The target is a DUF4357 domain-containing protein from Bacilli.

Target sequence: MGTLGHKVFENLTEVKTQIEKPETSYNEDKLLLYLKRKSRKSGITIEATCKQTNEGFVVLKGSHIETIDSESIPSGIKDIRKKSQVDVNGILQEDVLFRSPSYAAAFVVGGHANGLTEWKAENGKTLKEIEHIHESTE

Starting binder sequence: SDEDELSEAEYELLPIYYDIKRIIRRIRDALVARASGEEAARINRIYRRIMRILWRIYYRIRRAIKALQ

Computed backbone of the complex, before any changes:
Amino acid sequence: MGTLGHKVFENLTEVKTQIEKPETSYNEDKLLLYLKRKSRKSGITIEATCKQTNEGFVVLKGSHIETIDSESIPSGIKDIRKKSQVDVNGILQEDVLFRSPSYAAAFVVGGHANGLTEWKAENGKTLKEIEHIHESTE
Amino acid sequence: SDEDELSEAEYELLPIYYDIKRIIRRIRDALVARASGEEAARINRIYRRIMRILWRIYYRIRRAIKALQ
């Protein structure tokens, strides 16, 4: 495992890490989604930001993360929350990538959540509305 | 009010749906990068139609899963 092998693996890892960063290649350069709600468990207002990118939904550093898991928390999200770097005030210290908006929302709120309705753009439209998903109810 | 409380199975379907969307978007991006303005517009119209079809498939599968619960 010499220096050359280490560099090759670092390059592959760096590419994946860069790919996990927010991208502007879909419809909006700076499309940000916001989640805000008051926690009954901790009494704080949870405010989080994520970006939809070509790699998934990235919950951004600086987001408030609920500190108390609910009984309904999805099985894998509990583990991810335990591994994530969240400070004593519940502030996320590094971006975290999720494959779905519901995983991203569940990560933030510490419980089951429907990300299609919980994440909203700055203009107040839900993710469901932004993606014109309402057309499926015809 | 839409009560879209997701069961565990429906909850795991959503990431698969988004994985497929991202693959199709990457294909669209590659095609548009090599296209003229009118050709790119046609590619984007087809892309939007595919996205609507994909949502309908996902939604019907989700409803079927819910009906089995």
């Amino acid at each position: 495992m010499g220096t050359l092998g280490h560099k090759v693996f670092e390059n592959l890892t760096e590419v994946k890490t860069q790919i996990e960063k927010p991208e502007t290649s879909y419809n909006e350069d700076k499309l940000l989604l916001y989640l805000k709600r008051k926690s009954r468990k901790s009494g704080i207002t949870i405010e989080a930001t994520c970006k939809q990118t070509n790699e998934g939904f990235v919950v951004l550093k600086g987001s408030h993360i609920e500190t108390i898991d609910s009984e309904s928390i999805p099985s894998g999200i509990k583990d991810i929350r335990k591994k994530s770097q969240v400070d004593v005030n519940g502030i996320l210290q590094e971006d975290v990538l999720f494959r779905s908006p519901s995983y991203a929302a569940a990560f933030v709120v510490g419980g089951h959540a429907n990300g299609l309705t919980e994440w909203k753009a700055e203009n107040g439209k839900t993710l469901k509305e932004i993606e014109h998903i309402h057309e499926s109810t015809e | 009010s839409d009560e879209d409380e997701l069961s565990e199975a429906e909850y795991e379907l959503l990431p698969i749906y988004y994985d497929i969307k991202r693959i199709i978007r990457r294909i669209r991006d590659a095609l548009v990068a090599r296209a003229s303005g009118e050709e790119a517009a046609r590619i984007n119209r087809i892309y939007r139609r595919i996205m609507r079809i994909l949502w309908r498939i996902y939604y019907r599968i989700r409803r079927a899963i819910k009906a089995l619960q």

All structures and binding effects described here are predicted by computation, not measured in a laboratory.

## Design 1

Q: What happens when binder Glu5 goes to Asp and Arg26 to Glu?

A: The modelled interface deteriorates, so the starting binder remains the current lead. Loop position 5 makes no steady contact either way, while position 26 stops grazing target Asn54. The binder shifts, and its Arg56 loses a salt bridge to target Glu138. Neither mutation can be blamed individually.

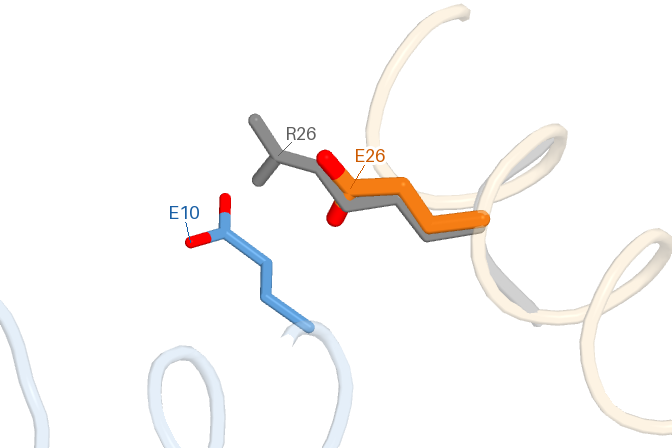
Arg26 to Glu near target Glu10, with the old binder overlaid on the new pose (old side chain gray, new orange, target blue). Only one of the repeated predictions is pictured each time, with dashes for its possible hydrogen bonds; the text counts only contacts that most of the models share.

## Design 2

Q: Does binder Ile16 to Met, in helix 1, matter?

A: Predicted binding is essentially unchanged, and the mutation is dropped. Isoleucine only brushes target Arg99 and methionine finds no steady partner, suggesting a peripheral position.

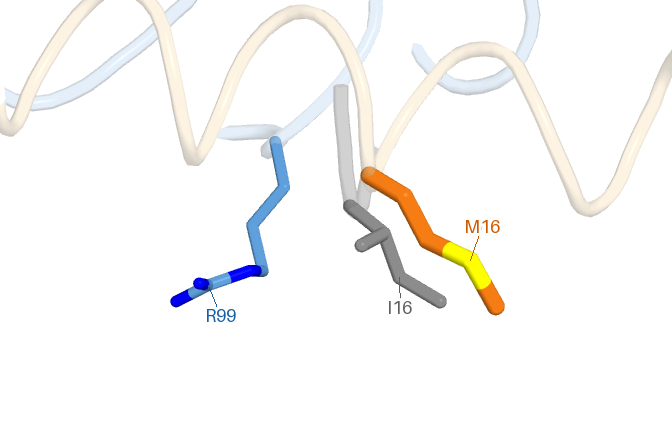
Ile16 to Met beside target Arg99.

## Design 3

Q: How do binder Asp4 to Asn and Met51 to Leu fare together?

A: The modelled interface improves, making this the current lead. Loop position 4 gives up a backbone hydrogen bond to target Asn114 and merely grazes His112. Position 51, in helix 2, has no steady contact either way. As the pose shifts, binder Tyr11 trades its hydrogen bond to target Ser102 for bonds to Tyr103 and Ala113. These contacts neither clearly explain the gain nor single out one mutation.

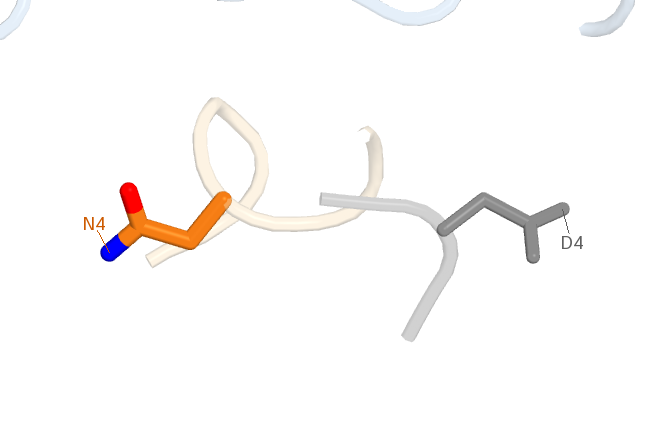
Asp4 to Asn, with the old binder overlaid on the new pose and no target residue close enough to draw.

## Design 4

Q: What follows from binder Tyr11 to Glu?

A: This is predicted to diminish binding sharply and is discarded. The helix 1 tyrosine lies against target Pro74, Ser102, Tyr103 and His112 and hydrogen-bonds to Tyr103 and Ala113. Glutamate keeps only a glancing contact with His112. A smaller, charged side chain probably cannot cover the surface that the ring does.

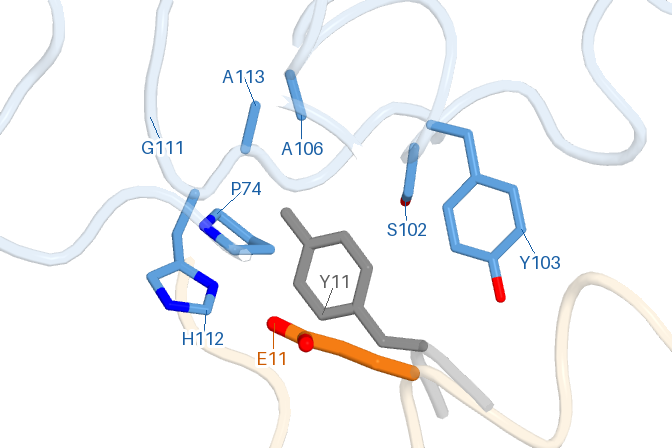
Tyr11 to Glu among target Pro74, Ser102, Tyr103, His112 and Ala113.

## Design 5

Q: What about binder Pro15 to Val with Tyr18 to Phe?

A: The modelled interface holds about level, so neither is kept. Valine rests on target Arg99, Ser100 and Tyr103, as proline does. Phenylalanine loses the hydrogen bond to target Glu131 but preserves packing on Phe57, Pro101 and Glu131 and adds Leu116. The ring may matter more than its hydroxyl, although the mutations could offset each other.

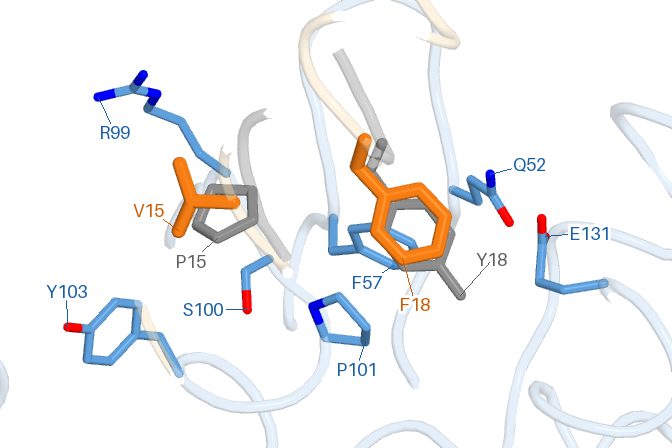
Pro15 to Val and Tyr18 to Phe near target Phe57, Arg99, Pro101, Tyr103 and Glu131.

## Design 6

Q: What is the effect of binder Arg22 to Ala?

A: The mutation is predicted to diminish binding and is dropped. From helix 1, arginine stretches along target Asn54, Glu55 and Gly56 and hydrogen-bonds to the Arg99 backbone. Alanine just skims Asn54, apparently lacking the reach and polar tip this site suits.

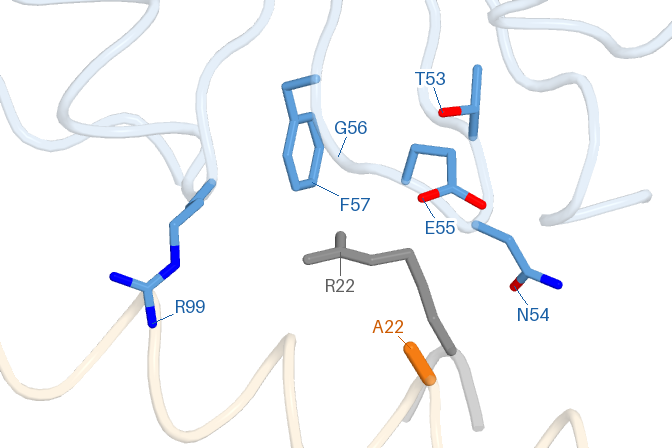
Arg22 to Ala near target Asn54, Glu55, Gly56 and Arg99.

## Design 7

Q: Does binder Leu31 to Tyr change anything?

A: Predicted binding stays about the same, and leucine is retained. The pose shifts, but neither side chain steadily engages the target from this part of helix 1.

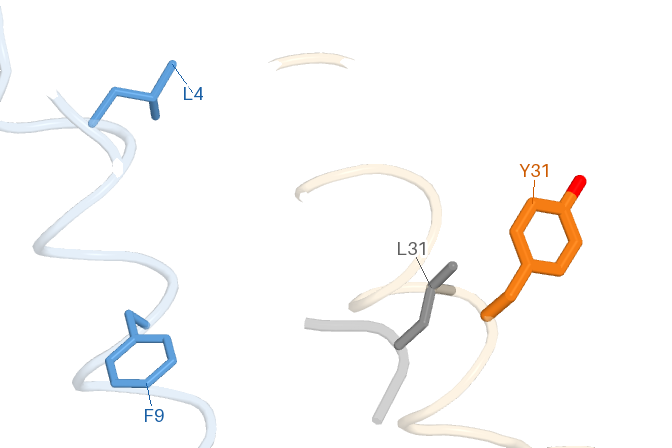
Leu31 to Tyr with target Leu4 and Phe9.

## Design 8

Q: And binder Arg42 to His, in helix 2?

A: The modelled interface is comparable, leaving the current lead in place. Neither residue has a steady target partner. Binder Arg25 loses a salt bridge to target Asp29 at no evident cost.

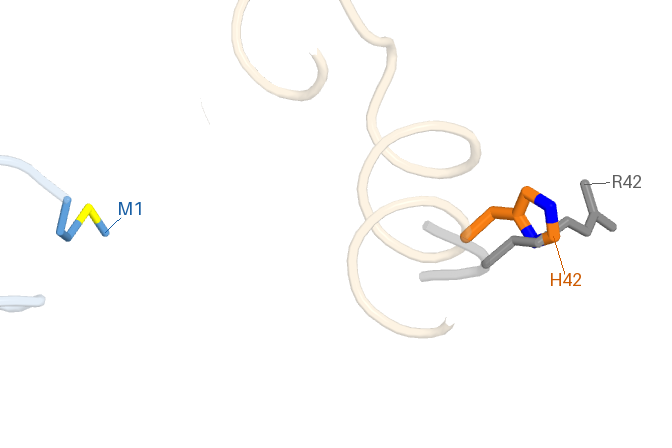
Arg42 to His with target Met1.

## Design 9

Q: How does binder Glu5 to Tyr fare?

A: It is predicted to boost binding and becomes the current lead. Where glutamate has no steady contact, tyrosine settles against target His112. In the shifted pose, binder Asn4 makes a backbone hydrogen bond to target Asn114, and binder Glu8 engages target Pro74 and Ser75. The ring plausibly helps anchor the binder's N-terminal loop.

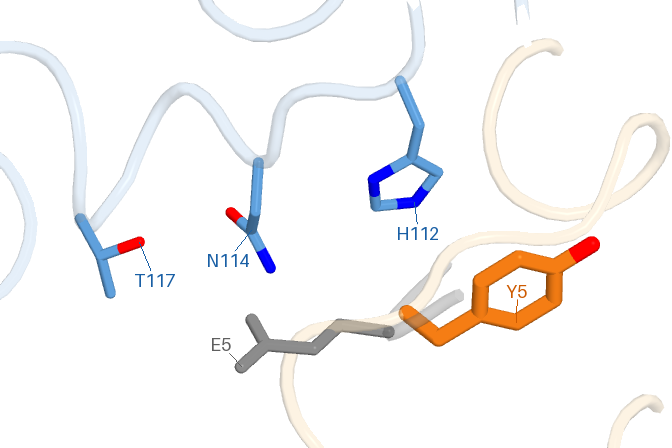
Glu5 to Tyr near target His112, Asn114 and Thr117.

## Design 10

Q: What comes of binder Arg28 to Ser?

A: Little changes in predicted binding, and arginine stays. A faint contact with target Glu28 disappears, as does binder Arg25's hydrogen bond to target Asn54. Both seem dispensable.

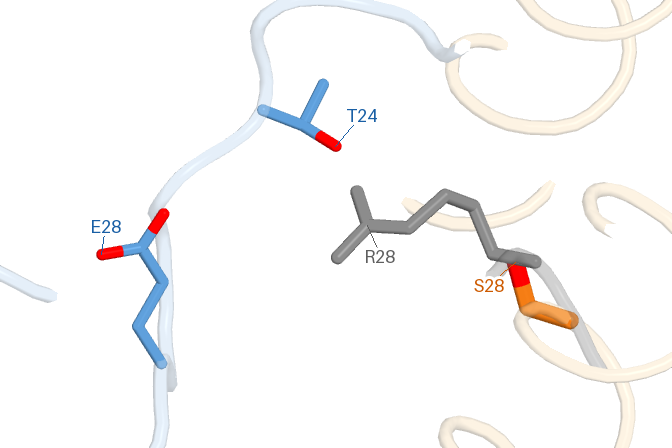
Arg28 to Ser near target Thr24 and Glu28.

## Design 11

Q: What if binder Glu8 goes to Pro and Arg25 to Asn, both in helix 1?

A: The modelled interface deteriorates, and both are discarded. Proline loses glutamate's packing on target Pro74 and Ser75 and its hydrogen bonds to Ser75. Shorter, neutral asparagine loses arginine's salt bridges to target Glu28 and Asp29 and hydrogen bonds to Thr53 and Asn54. Either loss could account for the result.

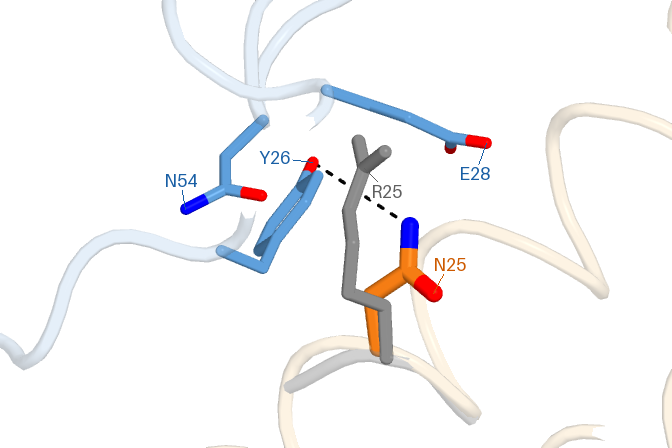
Arg25 to Asn near target Tyr26, Glu28 and Asn54, with the old binder overlaid on the new pose.

## Design 12

Q: Does binder Ala30 to Gly have an effect?

A: The modelled interface is much as before, so alanine remains. Glycine generally makes helices less stable, but neither residue steadily touches the target.

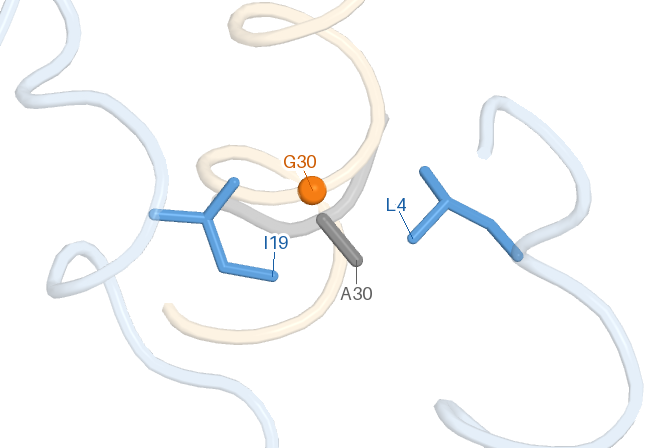
Ala30 to Gly with target Leu4 and Ile19.

## Design 13

Q: How do binder Glu12 to Asp and Arg62 to Lys perform?

A: Together they are predicted to diminish binding, and neither is kept. Position 12 grazes target Tyr103 either way, but in helix 2, lysine fails to reproduce arginine's salt bridge to target Glu135. Binder Asn4 and Glu8 also lose contacts. Preserving charge need not preserve geometry, though the responsible mutation is unknown.

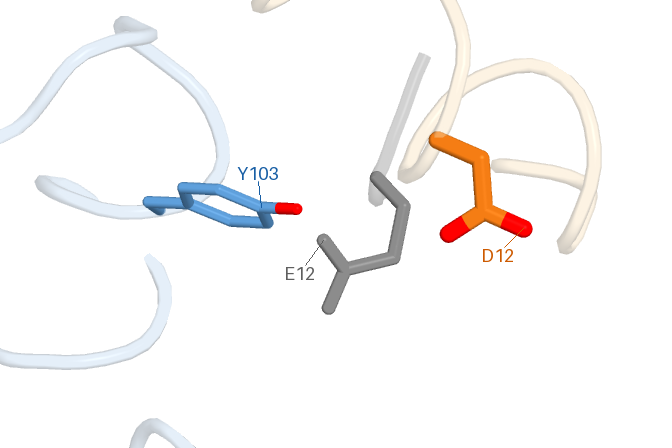
Glu12 to Asp beside target Tyr103.

## Design 14

Q: What does binder Pro15 to Trp do?

A: The modelled interface deteriorates, so proline stays. Tryptophan still meets target Arg99 and Ser100 but leaves Tyr103, and binder Arg22 ends up near the like-charged target Arg99. Since valine preserves the packing in Design 5, bulk is the likely problem.

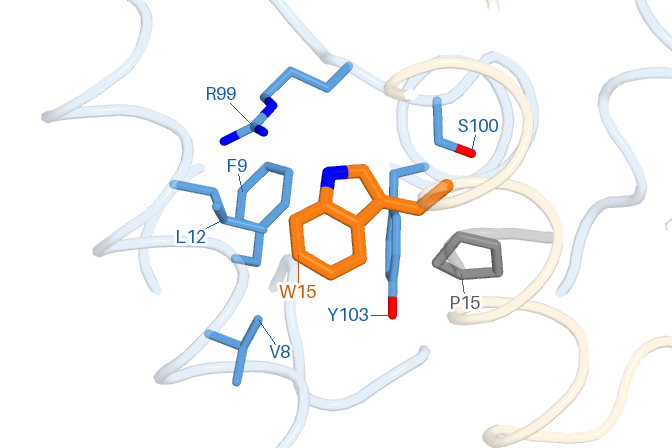
Pro15 to Trp near target Arg99, Ser100 and Tyr103.

## Design 15

Q: What results from binder Leu6 to His with Asn44 to Phe?

A: The pair is predicted to diminish binding and is dropped. In the loop, histidine loses leucine's packing on target Asn114 and its backbone hydrogen bond to His112. Position 44, in helix 2, has no steady contact either way. A loosened loop is a plausible cause, but neither mutation is tested alone.

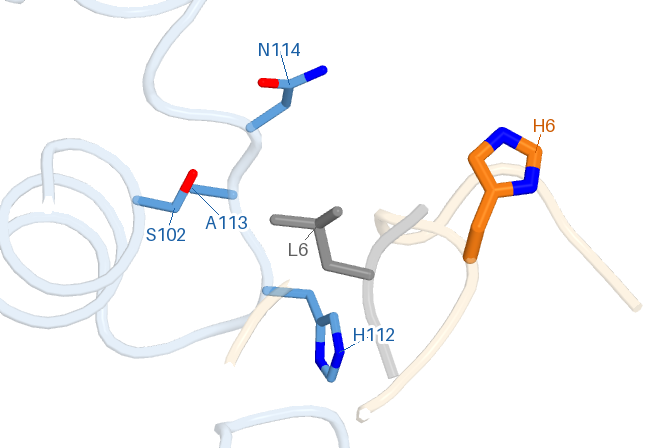
Leu6 to His near target Ser102, His112, Ala113 and Asn114.

## Design 16

Q: What is the effect of binder Asp19 to Ile?

A: The modelled interface deteriorates severely, and aspartate stays. Its salt bridge from helix 1 to target Arg99 vanishes, and isoleucine makes no steady contact. The pose shifts, with binder Arg22 close to target Arg99, suggesting that the acid also buffers these positive charges.

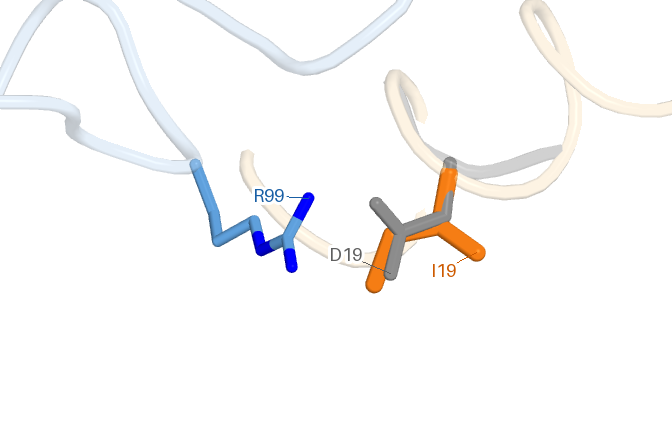
Asp19 to Ile beside target Arg99.

## Design 17

Q: How does binder Leu14 to Gln fare?

A: The mutation is predicted to boost binding and is adopted. From helix 1, glutamine retains leucine's packing on target Ser100 and Pro101 and adds hydrogen bonds to the backbone and side chain of Ser102. Its amide probably satisfies polar groups that leucine cannot. As the pose shifts, binder Glu3 also forms a salt bridge to target Lys128, and binder Tyr17 hydrogen-bonds to target Glu131.

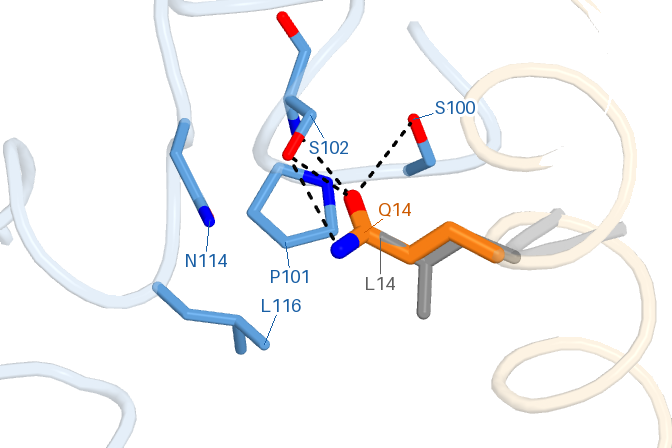
Leu14 to Gln near target Ser100, Pro101 and Ser102.

## What the target favors

Design 17 is the overall best, carrying Asp4 to Asn, Glu5 to Tyr, Leu14 to Gln and Met51 to Leu. Its interface is confidently modelled, and its predicted binding is far better than the starting binder's.

Final sequence: SDENYLSEAEYELQPIYYDIKRIIRRIRDALVARASGEEAARINRIYRRILRILWRIYYRIRRAIKALQ

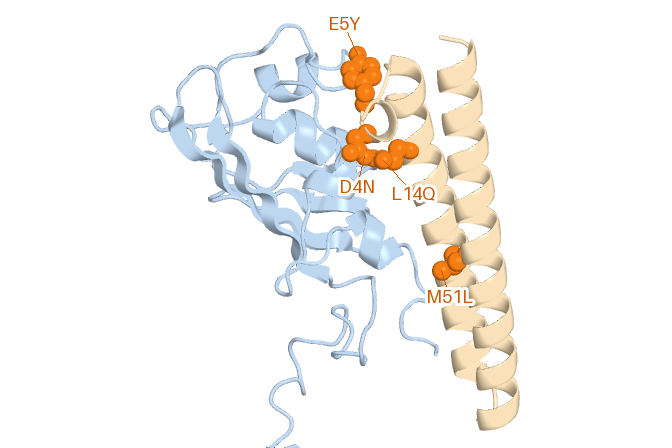
The final complex, with the target pale blue, the binder pale orange and mutated side chains as orange spheres.

The predictions favor an interface carried by helix 1 and the preceding loop. They favor aromatic rings at binder position 5, against target His112, at 11, among target Pro74, Tyr103 and His112, and probably at 18, against target Phe57 and Pro101. Binder position 14 suits an amide that reaches target Ser102, while 15 suits a compact residue.

They also favor a long arginine at binder position 22 and an acid at 19, near target Arg99, although that salt bridge is not a steady contact in the final model. Paired mutations give weaker support for keeping binder Leu6, Glu8 and Arg25.

The changes to avoid, on these predictions, are replacing the ring at 11 with an acid, adding bulk at 15, removing the charge at 19 and truncating 22. The substitutions tried at binder positions 16, 28, 30, 31 and 42 make little predicted difference.